Engineer: The target is a glutaredoxin from Coriobacteriales: MATTYELYIMPTCPYCRKVLLYMSQHDIELPLRDITADAEARATLERVGGKVQVPCLFIDGAPMYESDDIIAYLGKEFADGAAPSVSPEEQAELDNGAACPIF

The starting design is an 87-residue minibinder: SKLEAFVNNMRKIVEYFRYNVESQKDLKMMKAYIIAFYEIKDEWEAAGSKEHLKYAKETLIIIKDLKKLLKIYEKEVAILEKLSHKQ

The predicted pose of the binder on its target:
């Protein structure tokens, strides 16, 4: 059976943007759910994921939080382990905190 | 519109930080948002429609407000850290 994926995001969140940029750079396309535009997606994230926080990658219905963990997973599965392409300064600003609270 | 929704969400993010900064972790998150907002502004300027340019200008105003908050909180968090070292 094929693995199913859904990526829950908020487009203004820098850690979501980090994951989306990585996907774009490596031609990875996954179904996206934008919680700022979709109240049902927001409710599903809280109910099934257990946290109201993005980004969250559902892998066969199991939630994975934290942008660096998600990027590592996607790299392993789709991009031969490739690292994100960002400047060292941008990487240092993004490395802590890996996720956004939802307002 | 989608652009209006993004800008409204940015305003909520600034309001969150207006009242909810206590630590270096919060300052790092504010800096990360500033970077993201600049990226969005640049994307909209590149798209170039009248609507995109309108909301790119509004985003710049939001960025300036968030930068002002960051400056204030950098000073306050530095003070709190110095006081904690005396305990």
């Amino acid at each position: 059976m094929a693995t199913t994926y859904e990526l829950y995001i908020m487009p203004t969140c820098p850690y979501c943007r980090k994951v989306l940029l990585y996907m774009s750079q490596h031609d990875i396309e996954l179904p996206l759910r934008d919680i700022t535009a979709d109240a049902e997606a927001r409710a599903t994230l809280e109910r099934v994921g257990g946290k109201v926080q993005v980004p969250c990658l559902f892998i066969d219905g199991a939630p994975m939080y934290e942008s660096d963990d998600i990027i590592a997973y996607l790299g392993k599965e789709f991009a031969d382990g490739a690292a994100p392409s960002v400047s060292p300064e941008e990487q240092a600003e993004l490395d802590n905190g890996a996720a956004c609270p939802i307002f | 519109s989608k652009l209006e929704a993004f800008v409204n969400n940015m305003r909520k993010i600034v309001e969150y930080f207006r009242y909810n900064v206590e630590s270096q972790k919060d300052l790092k998150m504010m800096k990360a948002y500033i970077i993201a907002f600049y990226e969005i502004k640049d994307e909209w300027e590149a798209a170039g429609s009248k609507e995109h340019l309108k909301y790119a200008k509004e985003t710049l105003i939001i960025i300036k407000d968030l930068k002002k908050l960051l400056k204030i909180y950098e000073k306050e968090v530095a003070i709190l850290e110095k006081l904690s070292h005396k305990q």

How does it sit on the target?

Analyst: All structures and outcomes here are model predictions, not experimental results. On the binder's first helix, F6 rests on target P11, N9 hydrogen-bonds to target T12, M10 lies against that same threonine, and I13 and Y16 meet target F103. On its second helix, A32, Y33 and A36 gather around target P14, I40 touches target T12, and E39 and E43 form salt bridges with target R17. This design is our baseline.

Engineer: What does A36L do to the binder?

Analyst: It is predicted to be very damaging. A36 sits against target P14, and with leucine there the binder has no reliable placement. The proline probably leaves room for little more than alanine's methyl group.

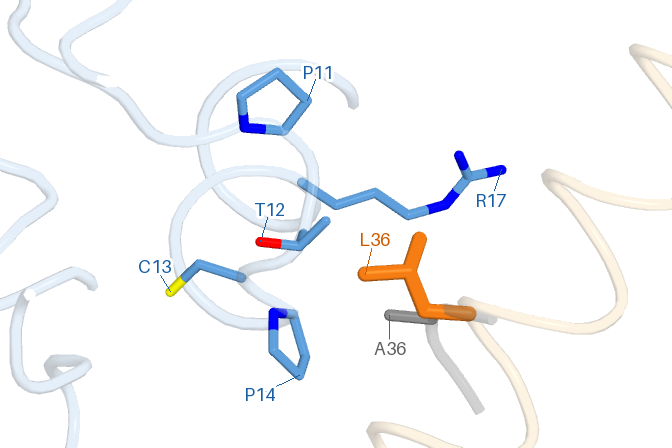
A36L near target P11, T12, P14 and R17, with the old side chain gray, the new one orange and target residues blue. Dashes in these pictures mark polar contacts in a single prediction; the text follows the consensus of the predictions, so the two can differ.

Engineer: And Y33T, a turn earlier on that helix?

Analyst: It ranks far worse than the baseline. The tyrosine contacts target P14 and C100, whereas the threonine variant finds no clear binding position. A short, branched side chain may be unable to cover the same surface as a ring.

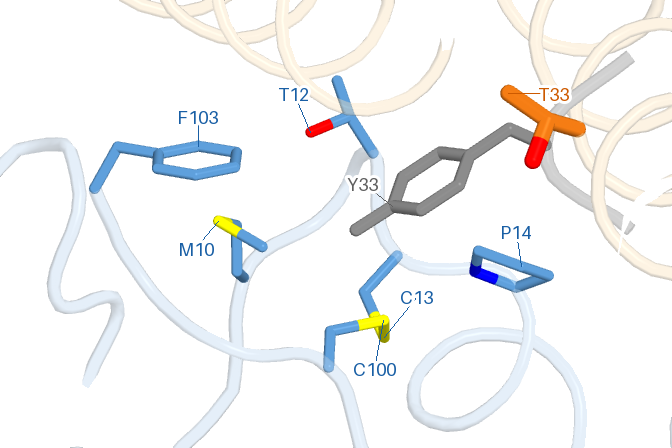
Y33T with target T12, C13, P14, C100 and F103.

Engineer: What about A36L/E39W?

Analyst: That is a far poorer predicted binder, with an uncertain pose. It replaces both the alanine against target P14 and a glutamate paired with target R17. Since A36L is very damaging alone, the tryptophan's share is unknown.

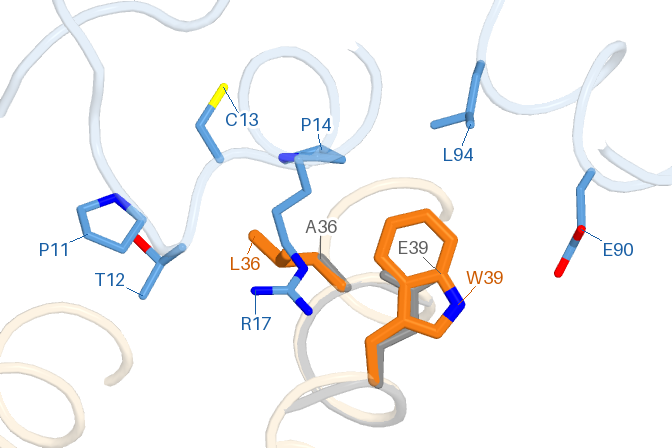
A36L/E39W laid onto the baseline pose, near target P14, R17, E90 and L94.

Engineer: How does A36K compare with the baseline?

Analyst: Predicted affinity is much lower, and no dependable complex emerges. Lysine is flexible, but it likely brings too much bulk, along with a charge, to the spot where alanine meets target P14.

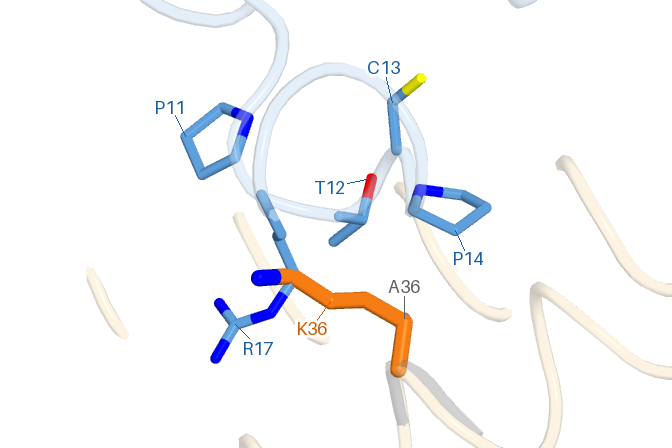
A36K laid onto the baseline pose, near target T12, P14 and R17.

Engineer: What happens with I40E?

Analyst: It ranks far worse. This second-helix isoleucine leans on target T12, and the glutamate variant cannot be placed with confidence. Burying a carboxylate where a hydrophobic side chain sat is plausibly costly.

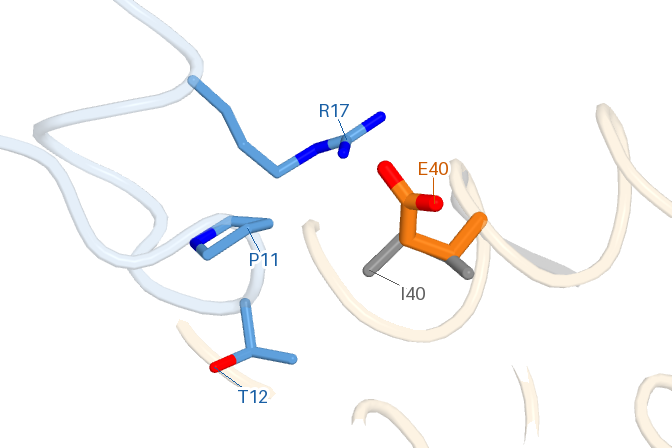
I40E laid onto the baseline pose, near target P11, T12 and R17.

Engineer: And F37D?

Analyst: It is predicted to be damaging. F37, also on the second helix, only grazes target T12, yet aspartate leaves the pose unsettled. So slight a contact hardly explains this, although the ring might also support the binder's own fold.

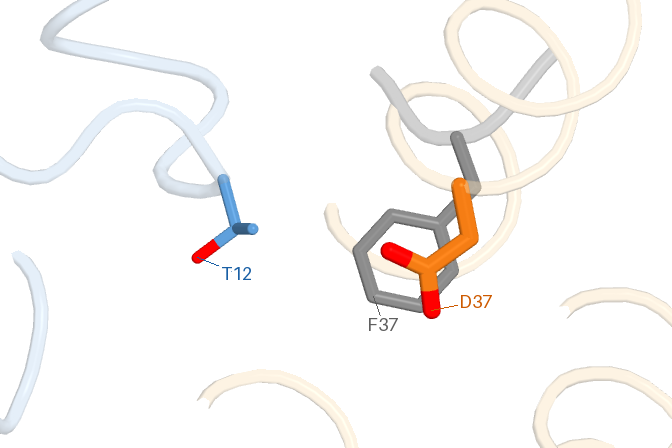
F37D beside target T12.

Engineer: What does K68A do, on the third helix?

Analyst: It is predicted to be tolerated, ranking about level with the baseline. Neither lysine nor alanine keeps a steady contact with the target. Binder F37 settles against target T12, with no evident benefit, and the mutation is not kept.

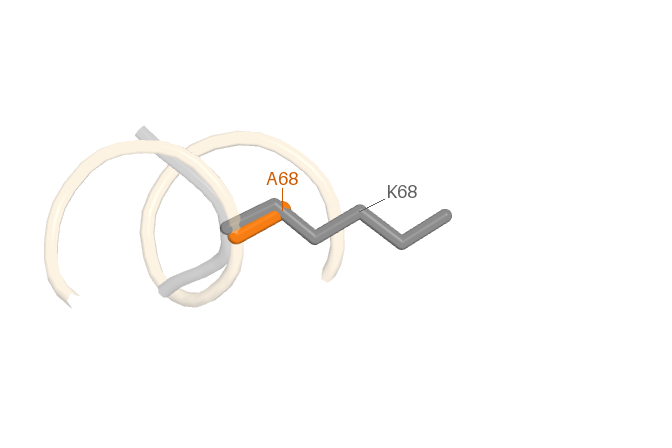
K68A, with no target residue close enough to draw.

Engineer: How about K28T, on the second helix?

Analyst: Predicted affinity is essentially unchanged. Lysine touches target N96, and threonine touches both target E93 and N96. The positive charge seems dispensable in this setting, and the starting design remains the baseline.

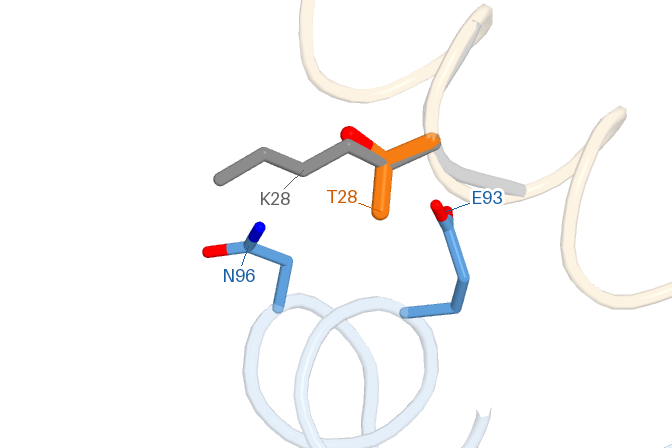
K28T with target E93 and N96.

Engineer: What comes of E43M?

Analyst: It is a much poorer predicted binder. The glutamate forms a salt bridge with target R17, which neutral methionine cannot do, and the variant has no well-defined pose. That suggests the charge pair helps hold the second helix in place.

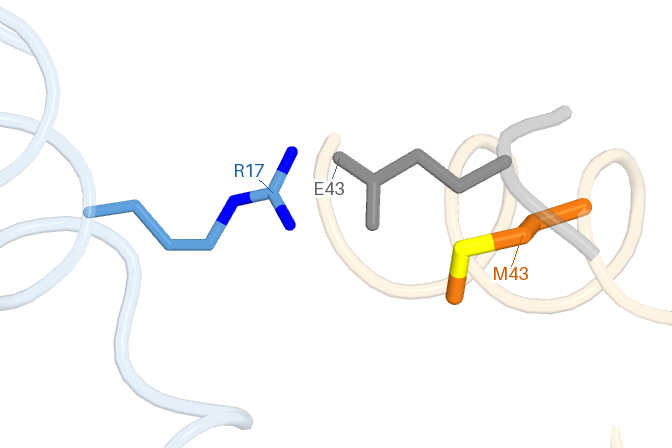
E43M beside target R17.

Engineer: And M10Y/E43R?

Analyst: The pair ranks worse, and its placement is unresolved. Binder M10, against target T12, becomes a bulkier ring, while the acidic partner of target R17 becomes another arginine. Charge repulsion is a reasonable suspect, but this trial does not separate the mutations.

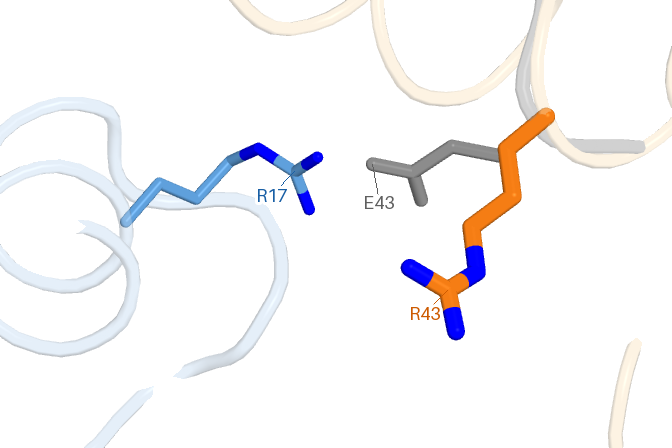
E43R laid onto the baseline pose, beside target R17.

Engineer: What about A36T/F37A?

Analyst: Predicted affinity is lower, again without a trustworthy pose. Threonine adds a branch where alanine meets target P14, and F37A removes the ring that brushes target T12. Either change, or both, could be responsible.

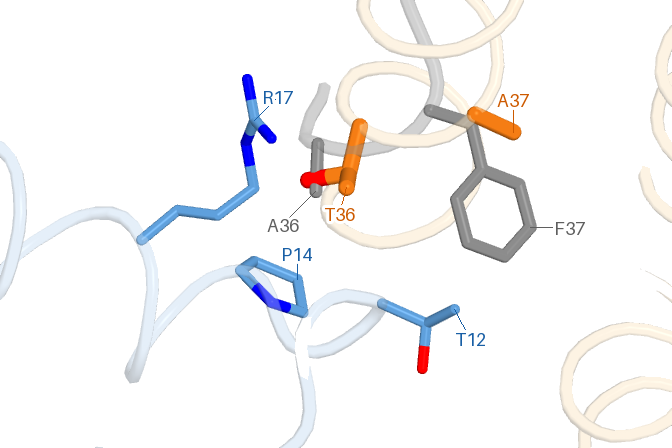
A36T/F37A with target T12, P14 and R17.

Engineer: How does F37N fare alone?

Analyst: It ranks worse. The phenylalanine's light touch on target T12 gives way to an uncertain arrangement. Because asparagine is neutral and aspartate also ranks worse, losing the hydrophobic ring is a likelier cause than charge alone.

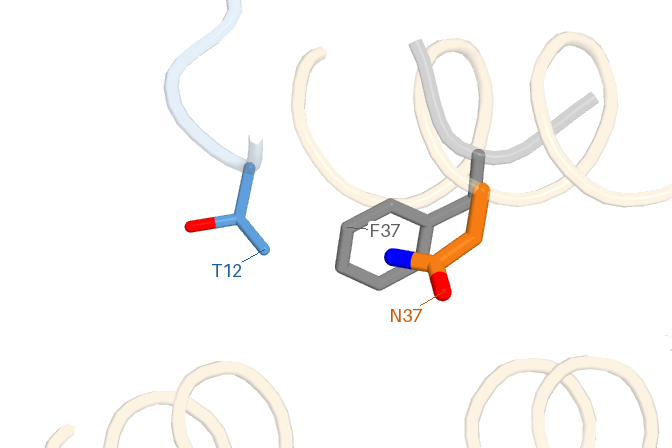
F37N beside target T12.

Engineer: What does F6W do, on the first helix?

Analyst: It is predicted to be advantageous and becomes the new baseline. Tryptophan rests on target P11 just as phenylalanine does. Elsewhere, binder N9 gains contact with target T36 and binder Y16 with target P101, so the benefit may come from how the whole helix is seated.

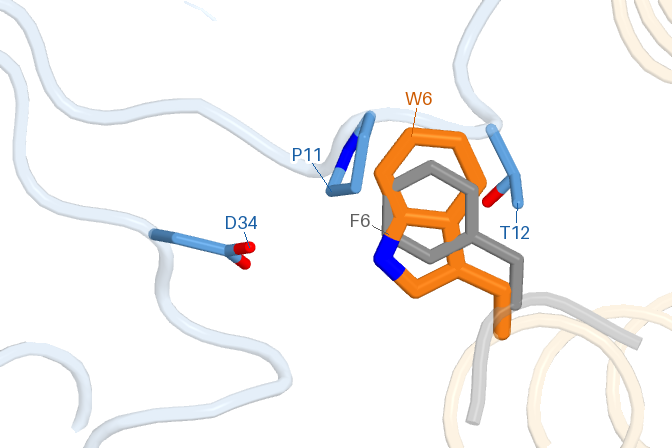
F6W with target P11, T12 and D34.

Engineer: With W6 in the binder, what does K28R do?

Analyst: It ranks about the same and is not carried forward. In this baseline the lysine only skims target A92 and E93. Arginine skims those and target D95 without forming a salt bridge, while binder K25 loses its contact with target N96.

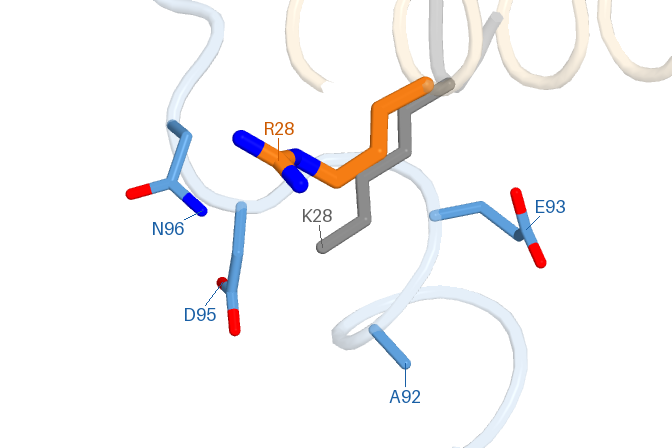
K28R with target A92, E93, D95 and N96.

Engineer: And E43Q?

Analyst: It is a poorer predicted binder. The salt bridge with target R17 dwindles to a faint contact. Glutamine has nearly the shape of glutamate, which points to the negative charge as the useful feature.

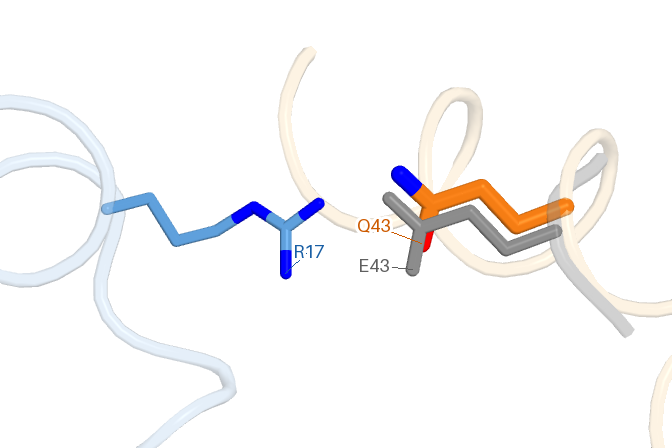
E43Q beside target R17.

Engineer: What happens with K31R/Y33H, both on the second helix?

Analyst: Predicted affinity is higher, and both mutations join the baseline. Arginine keeps the lysine's contact with target E93 and adds a salt bridge to it. Histidine stays against target P14 but gives up the contacts that tyrosine makes here with target C13 and C100. The new bridge may help, and a flat ring may suit the proline where threonine does not, but neither mutation can be credited alone.

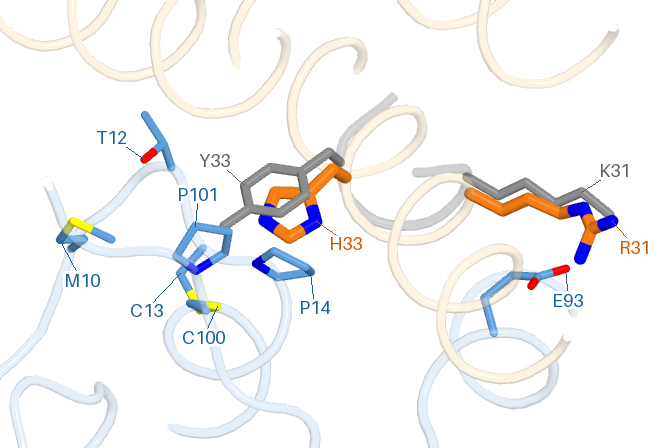
K31R/Y33H with target C13, P14, E93 and C100.

Engineer: How about W6I?

Analyst: It ranks better and is carried forward. Isoleucine preserves the contact with target P11. Binder F37 now lies against target T12, while binder I40 loses touch with target R17. A small adjustment in seating may be involved, since size alone cannot explain why tryptophan outranks phenylalanine and isoleucine outranks tryptophan.

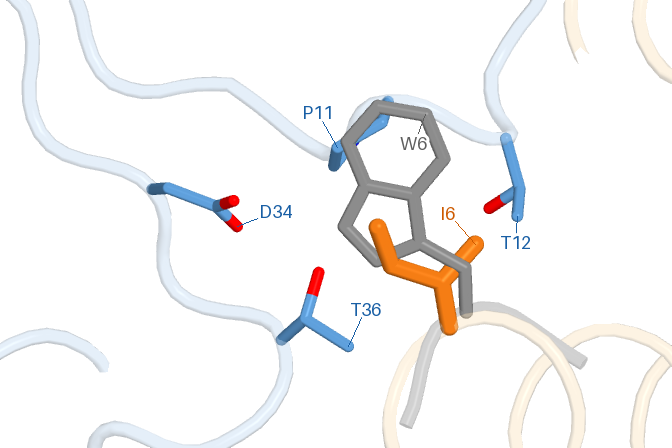
W6I with target P11, T12, D34 and T36.

Engineer: And I6N at the same position?

Analyst: It is predicted to be tolerated, with no clear gain or loss. Asparagine meets target P11 as isoleucine does, so this contact apparently does not require a hydrophobic side chain. The baseline keeps I6.

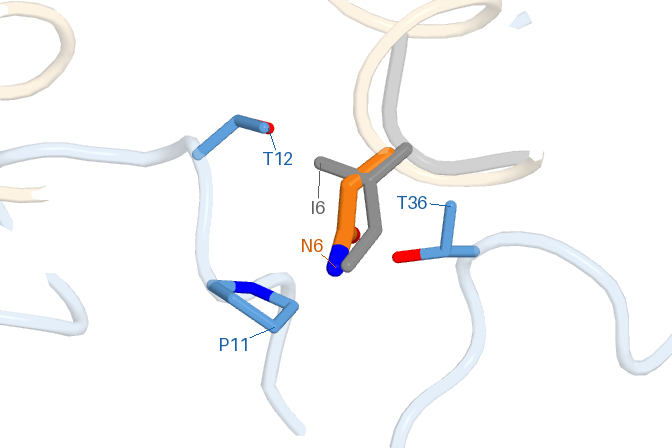
I6N with target P11, T12 and T36.

Engineer: What does K28R do on this baseline?

Analyst: Here it gives a better predicted binder and is kept. The lysine now already forms a salt bridge with target D95, and arginine retains it while also lying against target E93. The same mutation makes no difference when only F6W is present, so the intervening changes may position this side chain to use arginine's broader charged group.

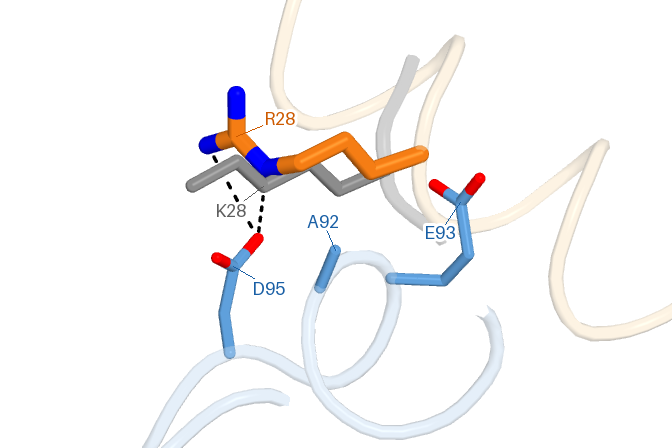
K28R with target A92, E93 and D95.

Engineer: Which design ranks best overall?

Analyst: The one carrying F6I/K28R/K31R/Y33H, which ranks far better than the start and has a confidently predicted interface: SKLEAIVNNMRKIVEYFRYNVESQKDLRMMRAHIIAFYEIKDEWEAAGSKEHLKYAKETLIIIKDLKKLLKIYEKEVAILEKLSHKQ

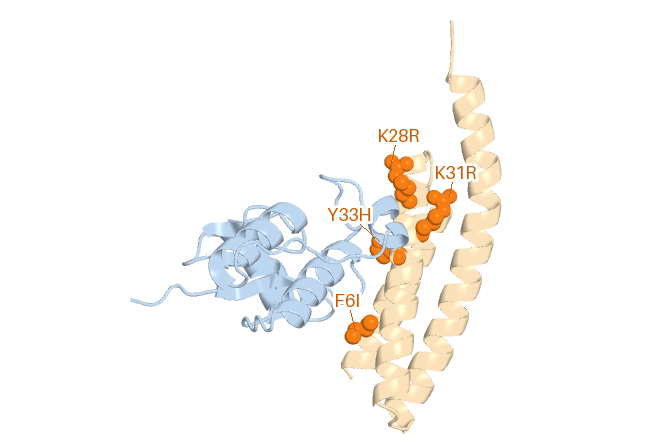
The whole final complex, with the target pale blue, the binder pale orange and the side chains that differ from the start as orange spheres.

Engineer: So what does this target want from a binder?

Analyst: The predictions favor a close fit around target P11, T12 and P14, flanked by complementary charges. Against target P14, they favor a tiny alanine at binder position 36 and a ring at 33, either tyrosine or, alongside R31, histidine. Near target T12, they favor the binder's hydrophobic F37 and I40. Binder position 6, on target P11, is more permissive, with isoleucine and asparagine ranking alike. The binder's N9, I13 and Y16 extend the interface from target T12 to F103, though no trial varies them.

For charge, the predictions favor glutamate at binder position 43 facing target R17. Binder E39 shares that partner but is never changed alone. Arginines at binder positions 28 and 31 suit target D95 and E93, although the gain at 28 depends on the rest of the design and the change at 31 is not isolated.

They disfavor larger side chains at binder position 36, threonine at 33, small polar replacements at 37, glutamate at 40, and loss of the negative charge at 43.